# A nanobody against a DUF115 domain-containing protein

The starting design was a 112-residue nanobody seated against a helix and neighbouring loops of a DUF115 domain-containing protein from a Euryarchaeota archaeon.

Target: MFERMMMNPPSEALQLQRDAITAFGWSIDDDRKAVESVKEILSDMLADSDLLWRYLANSLRAAKGITIVGADARGDYLSRLEHERFIVADGAFAAFTDLDPSFIKRVIAIVSDADGGEGMRQAMRHSHIVWILHPHGDNLKEVNDLAQRLKELERNVVLTHQLEEDIVGAINIGGLTDGDRAACLARCVLDASAIKLSGFSVGGIGRWSGKSDSELKLLKLDWMVRILDSLGLMISEPVS

Starting nanobody: EVQLVESGGGLVQAGGSLRLSCVASGITFSKDFLAWYRQPPGNERDWVATILRGGPNDADSVKGRFTVSRDNAKNTLYLQMNSLEPEDTATYYCWDLEKEIWGQGTLVTVSS

Predicted starting complex, target first:
């Protein structure tokens, strides 16, 4: 039996997602519109959603280990993970492109809100990767473009959302950013002890920039850390 | 009568090859989401490979040594296994995810 019970994120992570949406003042109506827009674009492809969620759950359970690959991912760290399977946050896929091709074959899924740039586009070349696409109110154009491209390429796509209501053809699996959403996906199926994080920063913006969006990014990072903590996952400091 | 029947298992020396077949009768295989699993002696079933939309995906434990394919005219799913190792010893099962049907299994024994 491979149904709804497969995607059961911890309730605390869902509550933190709701709290963050409230704290940021994000529009529920805009998020709903974004989800419905992408559903319309993908149309008949979403008939496979239930099978793809079942495949994701089976793949996670069969893996010898799962590493969630976040925005600070480094290829030299990933190259040490000889038996891991991967769930990748959007543009972090770029960390795989210089590695032996066997690493890309071990990528199960990519979690994307269409902000991943070239890394995201490189992932489209690989039909085995399941796309976990997250529309929300401030990415409507980008996510519609990505959905249209994934449809044209006949890729494997499921939809997530961050609403409290049920939406036919999409599932709220928790998470606020692509990285912690990828972690939420794994925690729907696996105990925390089976999951590693790579490419997640603690405390600072590992890529110091001084840009005007820095305050918003730090706030999202704080919520991400809270969500990861609720999942029983700890961000490890880079050794070097 | 709906069933999946695996065949092609047997005893093979390490480094050898086998081709497993899975024939569906009483039903046609789903278009996509067909899988091979294996159960090593005394262990749980492990995923081996799946056909998704766009092609096959295999588990890391087989490291590209196994190839999944199908022949729609024969309503048959295949697993080509190369460079076999003793650790590949298991009962191999085919599975149609959409129809939720398992085969009876075929035993593969790889001797050192």

Numbering runs sequentially along each chain, not by an antibody scheme. F33 in CDR1 lay against target D48, L51 and L52. In CDR2, T50, the nanobody's own L52 and N57 gathered around target Y55, while R53 formed a salt bridge with target D48. CDR3 placed L97 on target Y55 and paired E100 with target R54. All structures and outcomes here came from comparing computed models, not from measurement.

## CDR3 beside the target helix

The first edit, E98→Y, replaced a CDR3 glutamate resting on target L51. The variant was predicted to bind about as strongly as the starting design, which remained the reference. The tyrosine only grazed that leucine, so its ring apparently added little useful surface.

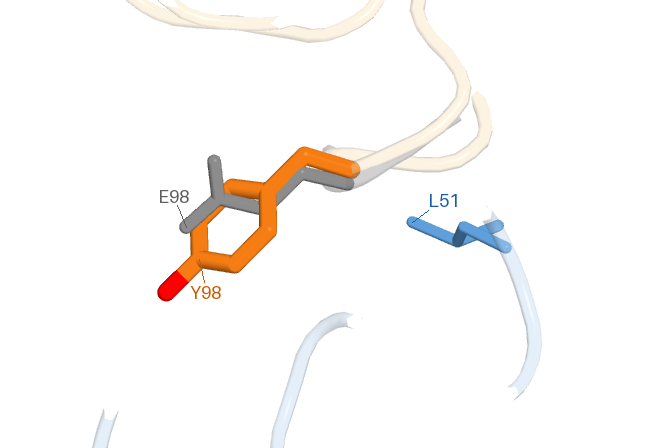
E98→Y beside target L51, with the old side chain gray, the new one orange and the target's residues blue. Each close-up shows one of several predicted models, with close polar atoms joined by dashes; the description keeps to bonds found in a majority of the models.

## CDR2 between the helix and the target loops

L52→F enlarged the nanobody leucine lying against target Y55, H128 and N156. Modelled in the complex, the variant seemed a weaker binder. It had no reliable pose, so I could only suspect that the ring was too bulky for the site.

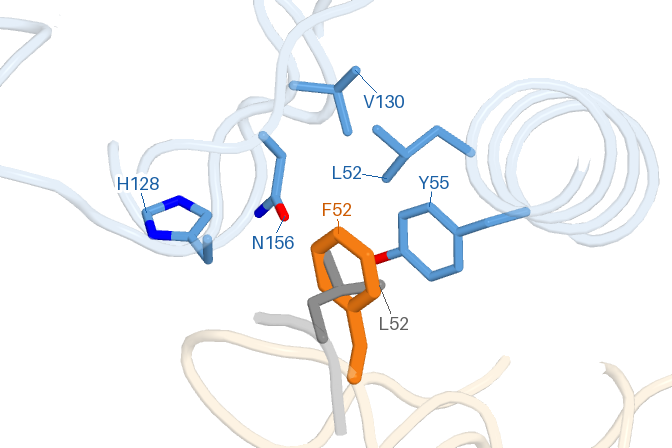
Nanobody L52→F among target L52, Y55, H128, V130 and N156.

F33→Y/L52→Y/G54→L/N57→H changed that leucine again, along with the CDR1 phenylalanine on the helix, a glycine without a steady partner and the asparagine hydrogen-bonded to target Y55. Together they greatly weakened predicted binding. No dependable pose emerged; crowding in CDR2 was plausible, but no single edit could be blamed.

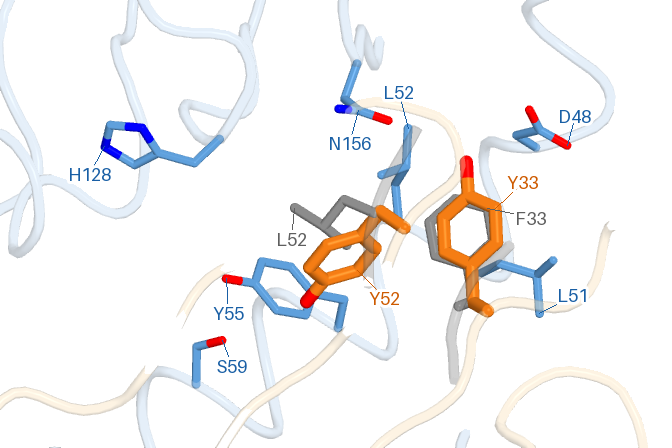
L52→Y and F33→Y, laid onto the reference pose, near target D48, L51, Y55 and N156.

G54→A/P56→S altered the same free glycine and a CDR2 proline that brushed target H128. In predicted binding this was an improvement, and the variant became the reference. The backbone hydrogen bond to target N156 passed from nanobody R53 to A54, and nanobody N57 and the D58 backbone gained hydrogen bonds to target R85. Since S56 itself hardly reached the target, the pair probably worked by resettling the loop.

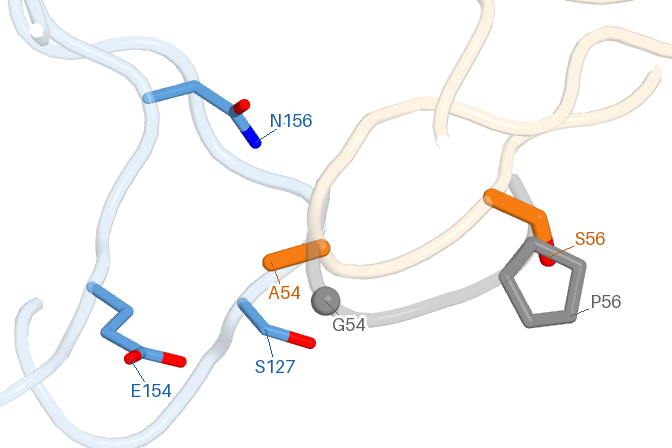
G54→A/P56→S with target S127, E154 and N156.

L52→I/N57→I/D58→H/E100→R replaced the leucine on target Y55 and N156, both new partners of target R85, and the glutamate paired with target R54. Computed binding suffered badly. The variant could not be placed with confidence, though losing the asparagine's hydrogen bonds and facing one arginine with another were both plausible costs.

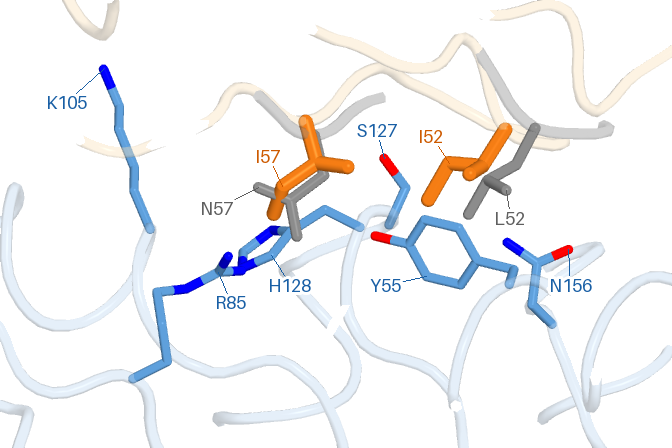
N57→I and L52→I near target Y55, R85, H128 and N156.

L52→F/D58→E again changed the leucine on target Y55, and lengthened the aspartate whose backbone held target R85. This variant was predicted to bind far less strongly than the reference. Its pose was uncertain, but the phenylalanine had already been unfavourable alone and was the likelier culprit.

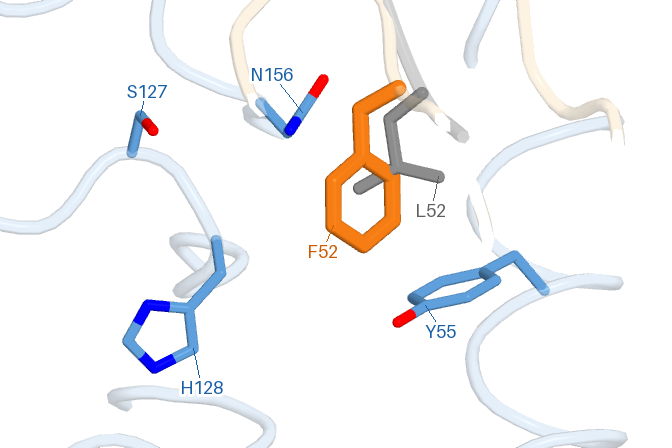
L52→F with target Y55, S127, H128 and N156.

R53→F exchanged the CDR2 arginine that lay on target D48 and paired with its charge. In the model, this variant appeared a much weaker binder. No trustworthy pose remained, suggesting that, with the neighbours it had in this reference, a phenylalanine could not make up for the salt bridge.

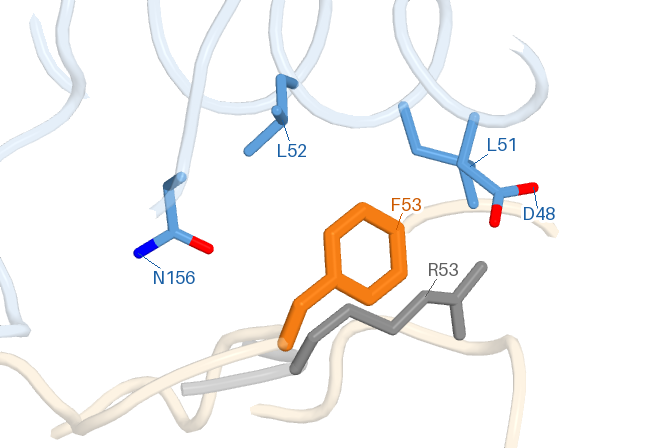
R53→F with target D48, L51, L52 and N156.

R53→M/A54→I/L97→F/E98→P changed that arginine and the alanine bonded to target N156. In CDR3 it replaced the leucine whose backbone bonded to target R54 and the glutamate sitting on target L51, near the like-charged D48. The set sharply weakened predicted binding. Without a settled pose, the contacts offered no explanation, although proline may have strained CDR3.

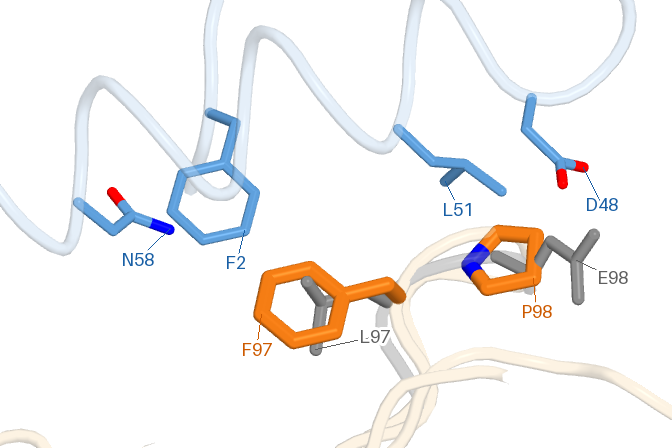
L97→F and E98→P, laid onto the reference pose, with target F2, D48, L51 and N58.

## Around target R85 and K105

L34→M/S56→G/D58→E/K99→H changed the serine near target H128 and the aspartate at target R85; nanobody L34 and K99 had no steady contacts. For predicted binding, this was a step backward from the reference. Nanobody E58 kept the backbone bond and G56 gained one to target K105. Nanobody K63 also came against that lysine and close to target R85, so repulsion among positive charges may have outweighed the gain.

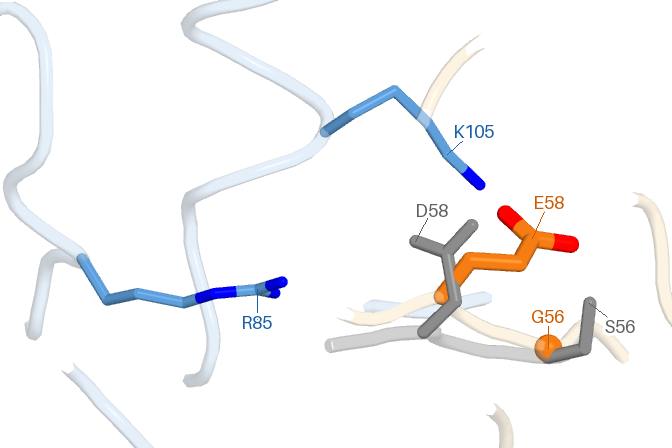
D58→E and S56→G with target R85 and K105.

F29→I/F33→I/S56→T/N57→D replaced a noncontacting CDR1 phenylalanine, the one on target D48, L51 and L52, the serine near target H128, and the asparagine bonded to target Y55 and R85. Modelled binding improved, and all four edits were carried forward.

Nanobody D57 kept the hydrogen bond to target Y55 and made a salt bridge with target R85, which let go of nanobody D58 and D60. Nanobody I33 settled on target L51 and Y55, and L97 reached target L51, while framework W47 left target A62. Better charge pairing or closer aliphatic packing could each have contributed.

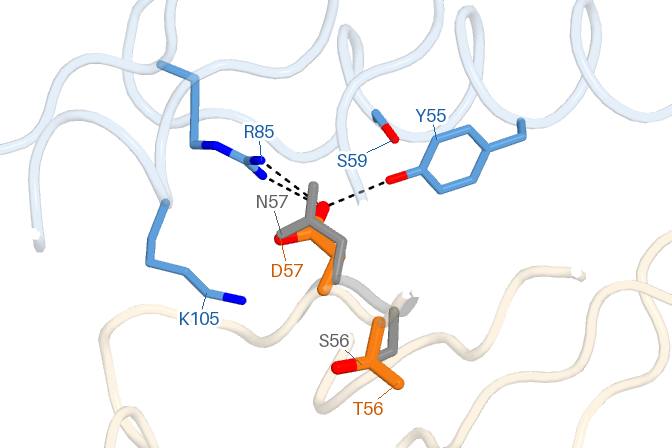
N57→D and S56→T with target Y55, S59, R85 and K105.

## The helix face and the rim

L97→M replaced the CDR3 leucine now nestled against target L51, R54 and Y55. The variant was predicted to bind less strongly. Methionine retained the backbone bond to target R54 and the contact with Y55 but lost the remaining packing, and nanobody I33 slipped off that tyrosine. Branched leucine apparently filled this surface better than a flexible chain.

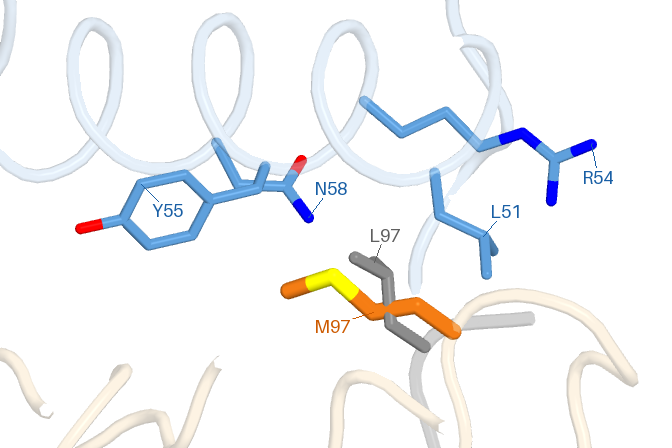
L97→M with target L51, R54, Y55 and N58.

T56→S restored serine where threonine skimmed target K105 and H128. Modelled with the target, it seemed no different as a binder, and the reference kept threonine. Serine just brushed target H128, so the methyl group was unlikely to explain the preceding gain.

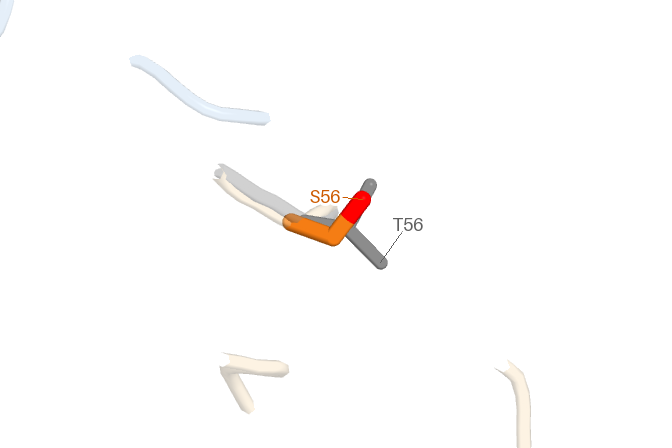
T56→S, with no target residue close enough to be drawn.

## CDR2 and the patch at target D48, L51 and L52

R53→K/G55→Q changed the arginine paired with target D48 and a glycine lightly touching target S127 and H128. The pair weakened predicted binding severely. Lysine kept the salt bridge and bonded to target N156, and glutamine bonded to target S127. However, the hydrogen bonds from nanobody A54 to target N156 and from D57 to target Y55 disappeared, as did L97's contact with target L51. The new contacts may have come at the price of displacing the loop.

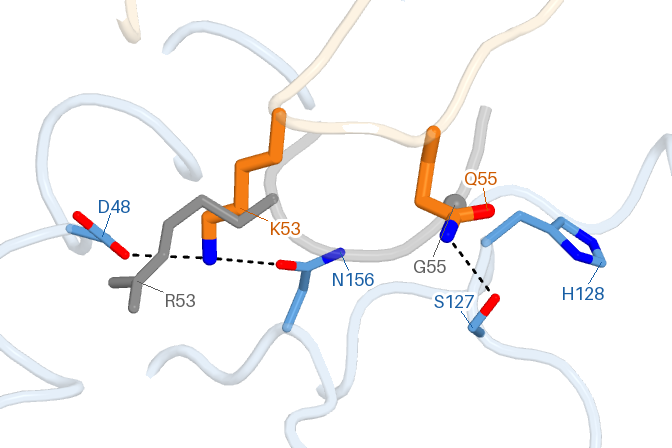
R53→K/G55→Q with target D48, S127, H128 and N156.

R53→F once more removed the arginine bridging to target D48, now in a nanobody carrying I29, I33, T56 and D57. In predicted binding it was a large improvement, and it became the reference. The ring covered target D48, L51 and L52, while nanobody I33 gained target L52 and A54 came against target S127.

The same edit had thus gone opposite ways in two backgrounds. Nanobody F33 had previously occupied this very patch, so I inferred that the smaller I33 left room for a ring from CDR2. The D57 salt bridge might also have steadied the loop; no variant separated these possibilities.

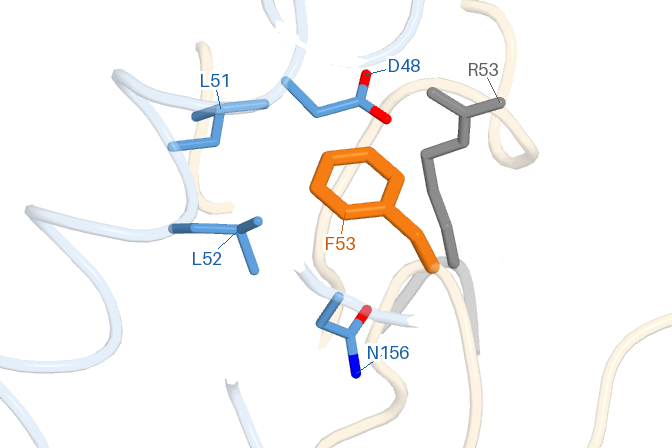
R53→F with target D48, L51, L52 and N156.

L52→M/F53→I/W95→F/L97→T replaced that ring, the nanobody leucines on target Y55, and a tryptophan at the fringe of target N58. Expected binding suffered heavily. There was no reliable pose to inspect, but smaller side chains at nanobody positions 53 and 97 could have left the helix poorly covered.

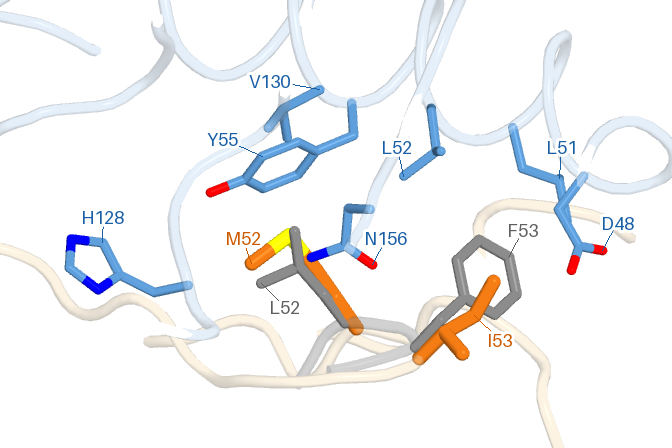
Nanobody L52→M and F53→I near target D48, L51, L52, Y55 and N156.

D32→A/I33→F/F53→R/K99→H restored the original residues at the positions covering target L51 and L52, and changed an aspartate grazing target L51 and a lysine without steady contacts. The variant was predicted to bind less strongly than the reference. Nanobody F33 reclaimed the patch and R53 its salt bridge, A54 lost target S127, and neither A32 nor H99 engaged. This fitted the idea that the patch was better served by a ring at position 53.

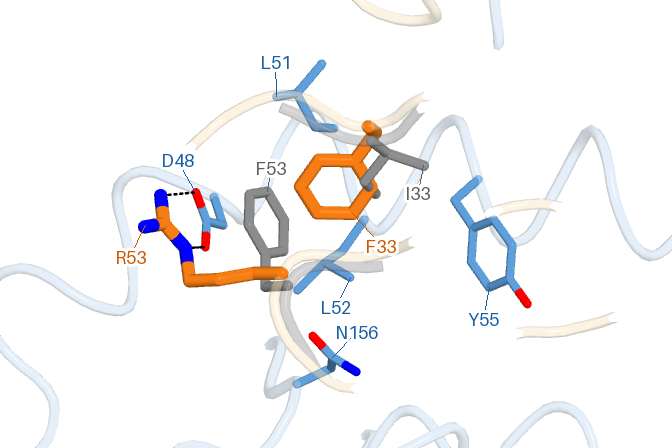
I33→F and F53→R with target D48, L51, L52, Y55 and N156.

F53→L/A54→P/D57→K/L97→W changed the ring on the patch, the alanine bonded to target N156, the aspartate paired with target R85 and the CDR3 leucine on the helix. In the model, the variant seemed a far weaker binder. Its placement was uncertain; lysine facing arginine, a proline-constrained backbone and an oversized tryptophan were all possible causes.

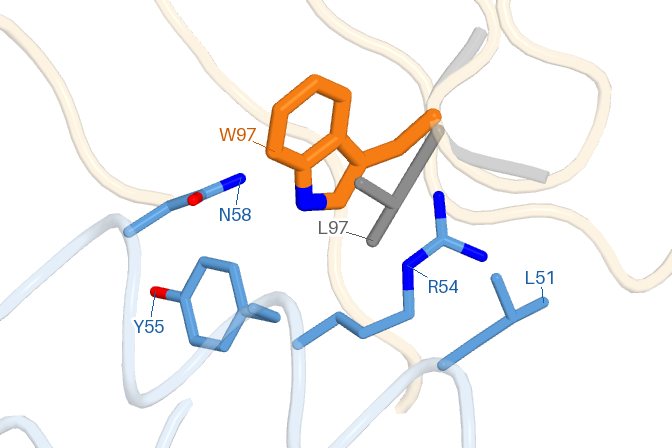
L97→W, laid onto the reference pose, with target L51, R54, Y55 and N58.

## The whole interface

The best design carried F29→I/F33→I/R53→F/G54→A/P56→T/N57→D. Its interface was confidently modelled, and its predicted binding was far better than the starting design's.

Final nanobody: EVQLVESGGGLVQAGGSLRLSCVASGITISKDILAWYRQPPGNERDWVATILFAGTDDADSVKGRFTVSRDNAKNTLYLQMNSLEPEDTATYYCWDLEKEIWGQGTLVTVSS

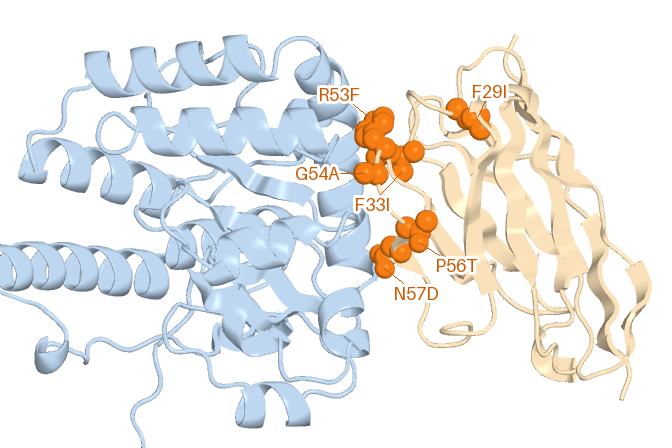
The final complex, with the target pale blue, the nanobody pale orange and side chains that differ from the start as orange spheres.

The predictions favoured hydrophobic cover over target L51, L52 and Y55. On the nanobody, that meant phenylalanine at 53 alongside the smaller isoleucine at 33, with leucines at 52 and 97 and T50 against the tyrosine. Around this core they favoured acidic partners for the target's arginines, D57 for target R85 and E100 for target R54, and a small residue at nanobody position 54 whose backbone could reach target N156. Nanobody position 56 accepted serine or threonine, and 98 glutamate or tyrosine.

They argued against aromatics at nanobody position 52, methionine at 97, and probably rings at both 33 and 53. Bulk at 54 or 55 and positive charge at 57 or 100 also looked unfavourable, though these were tried only alongside other edits.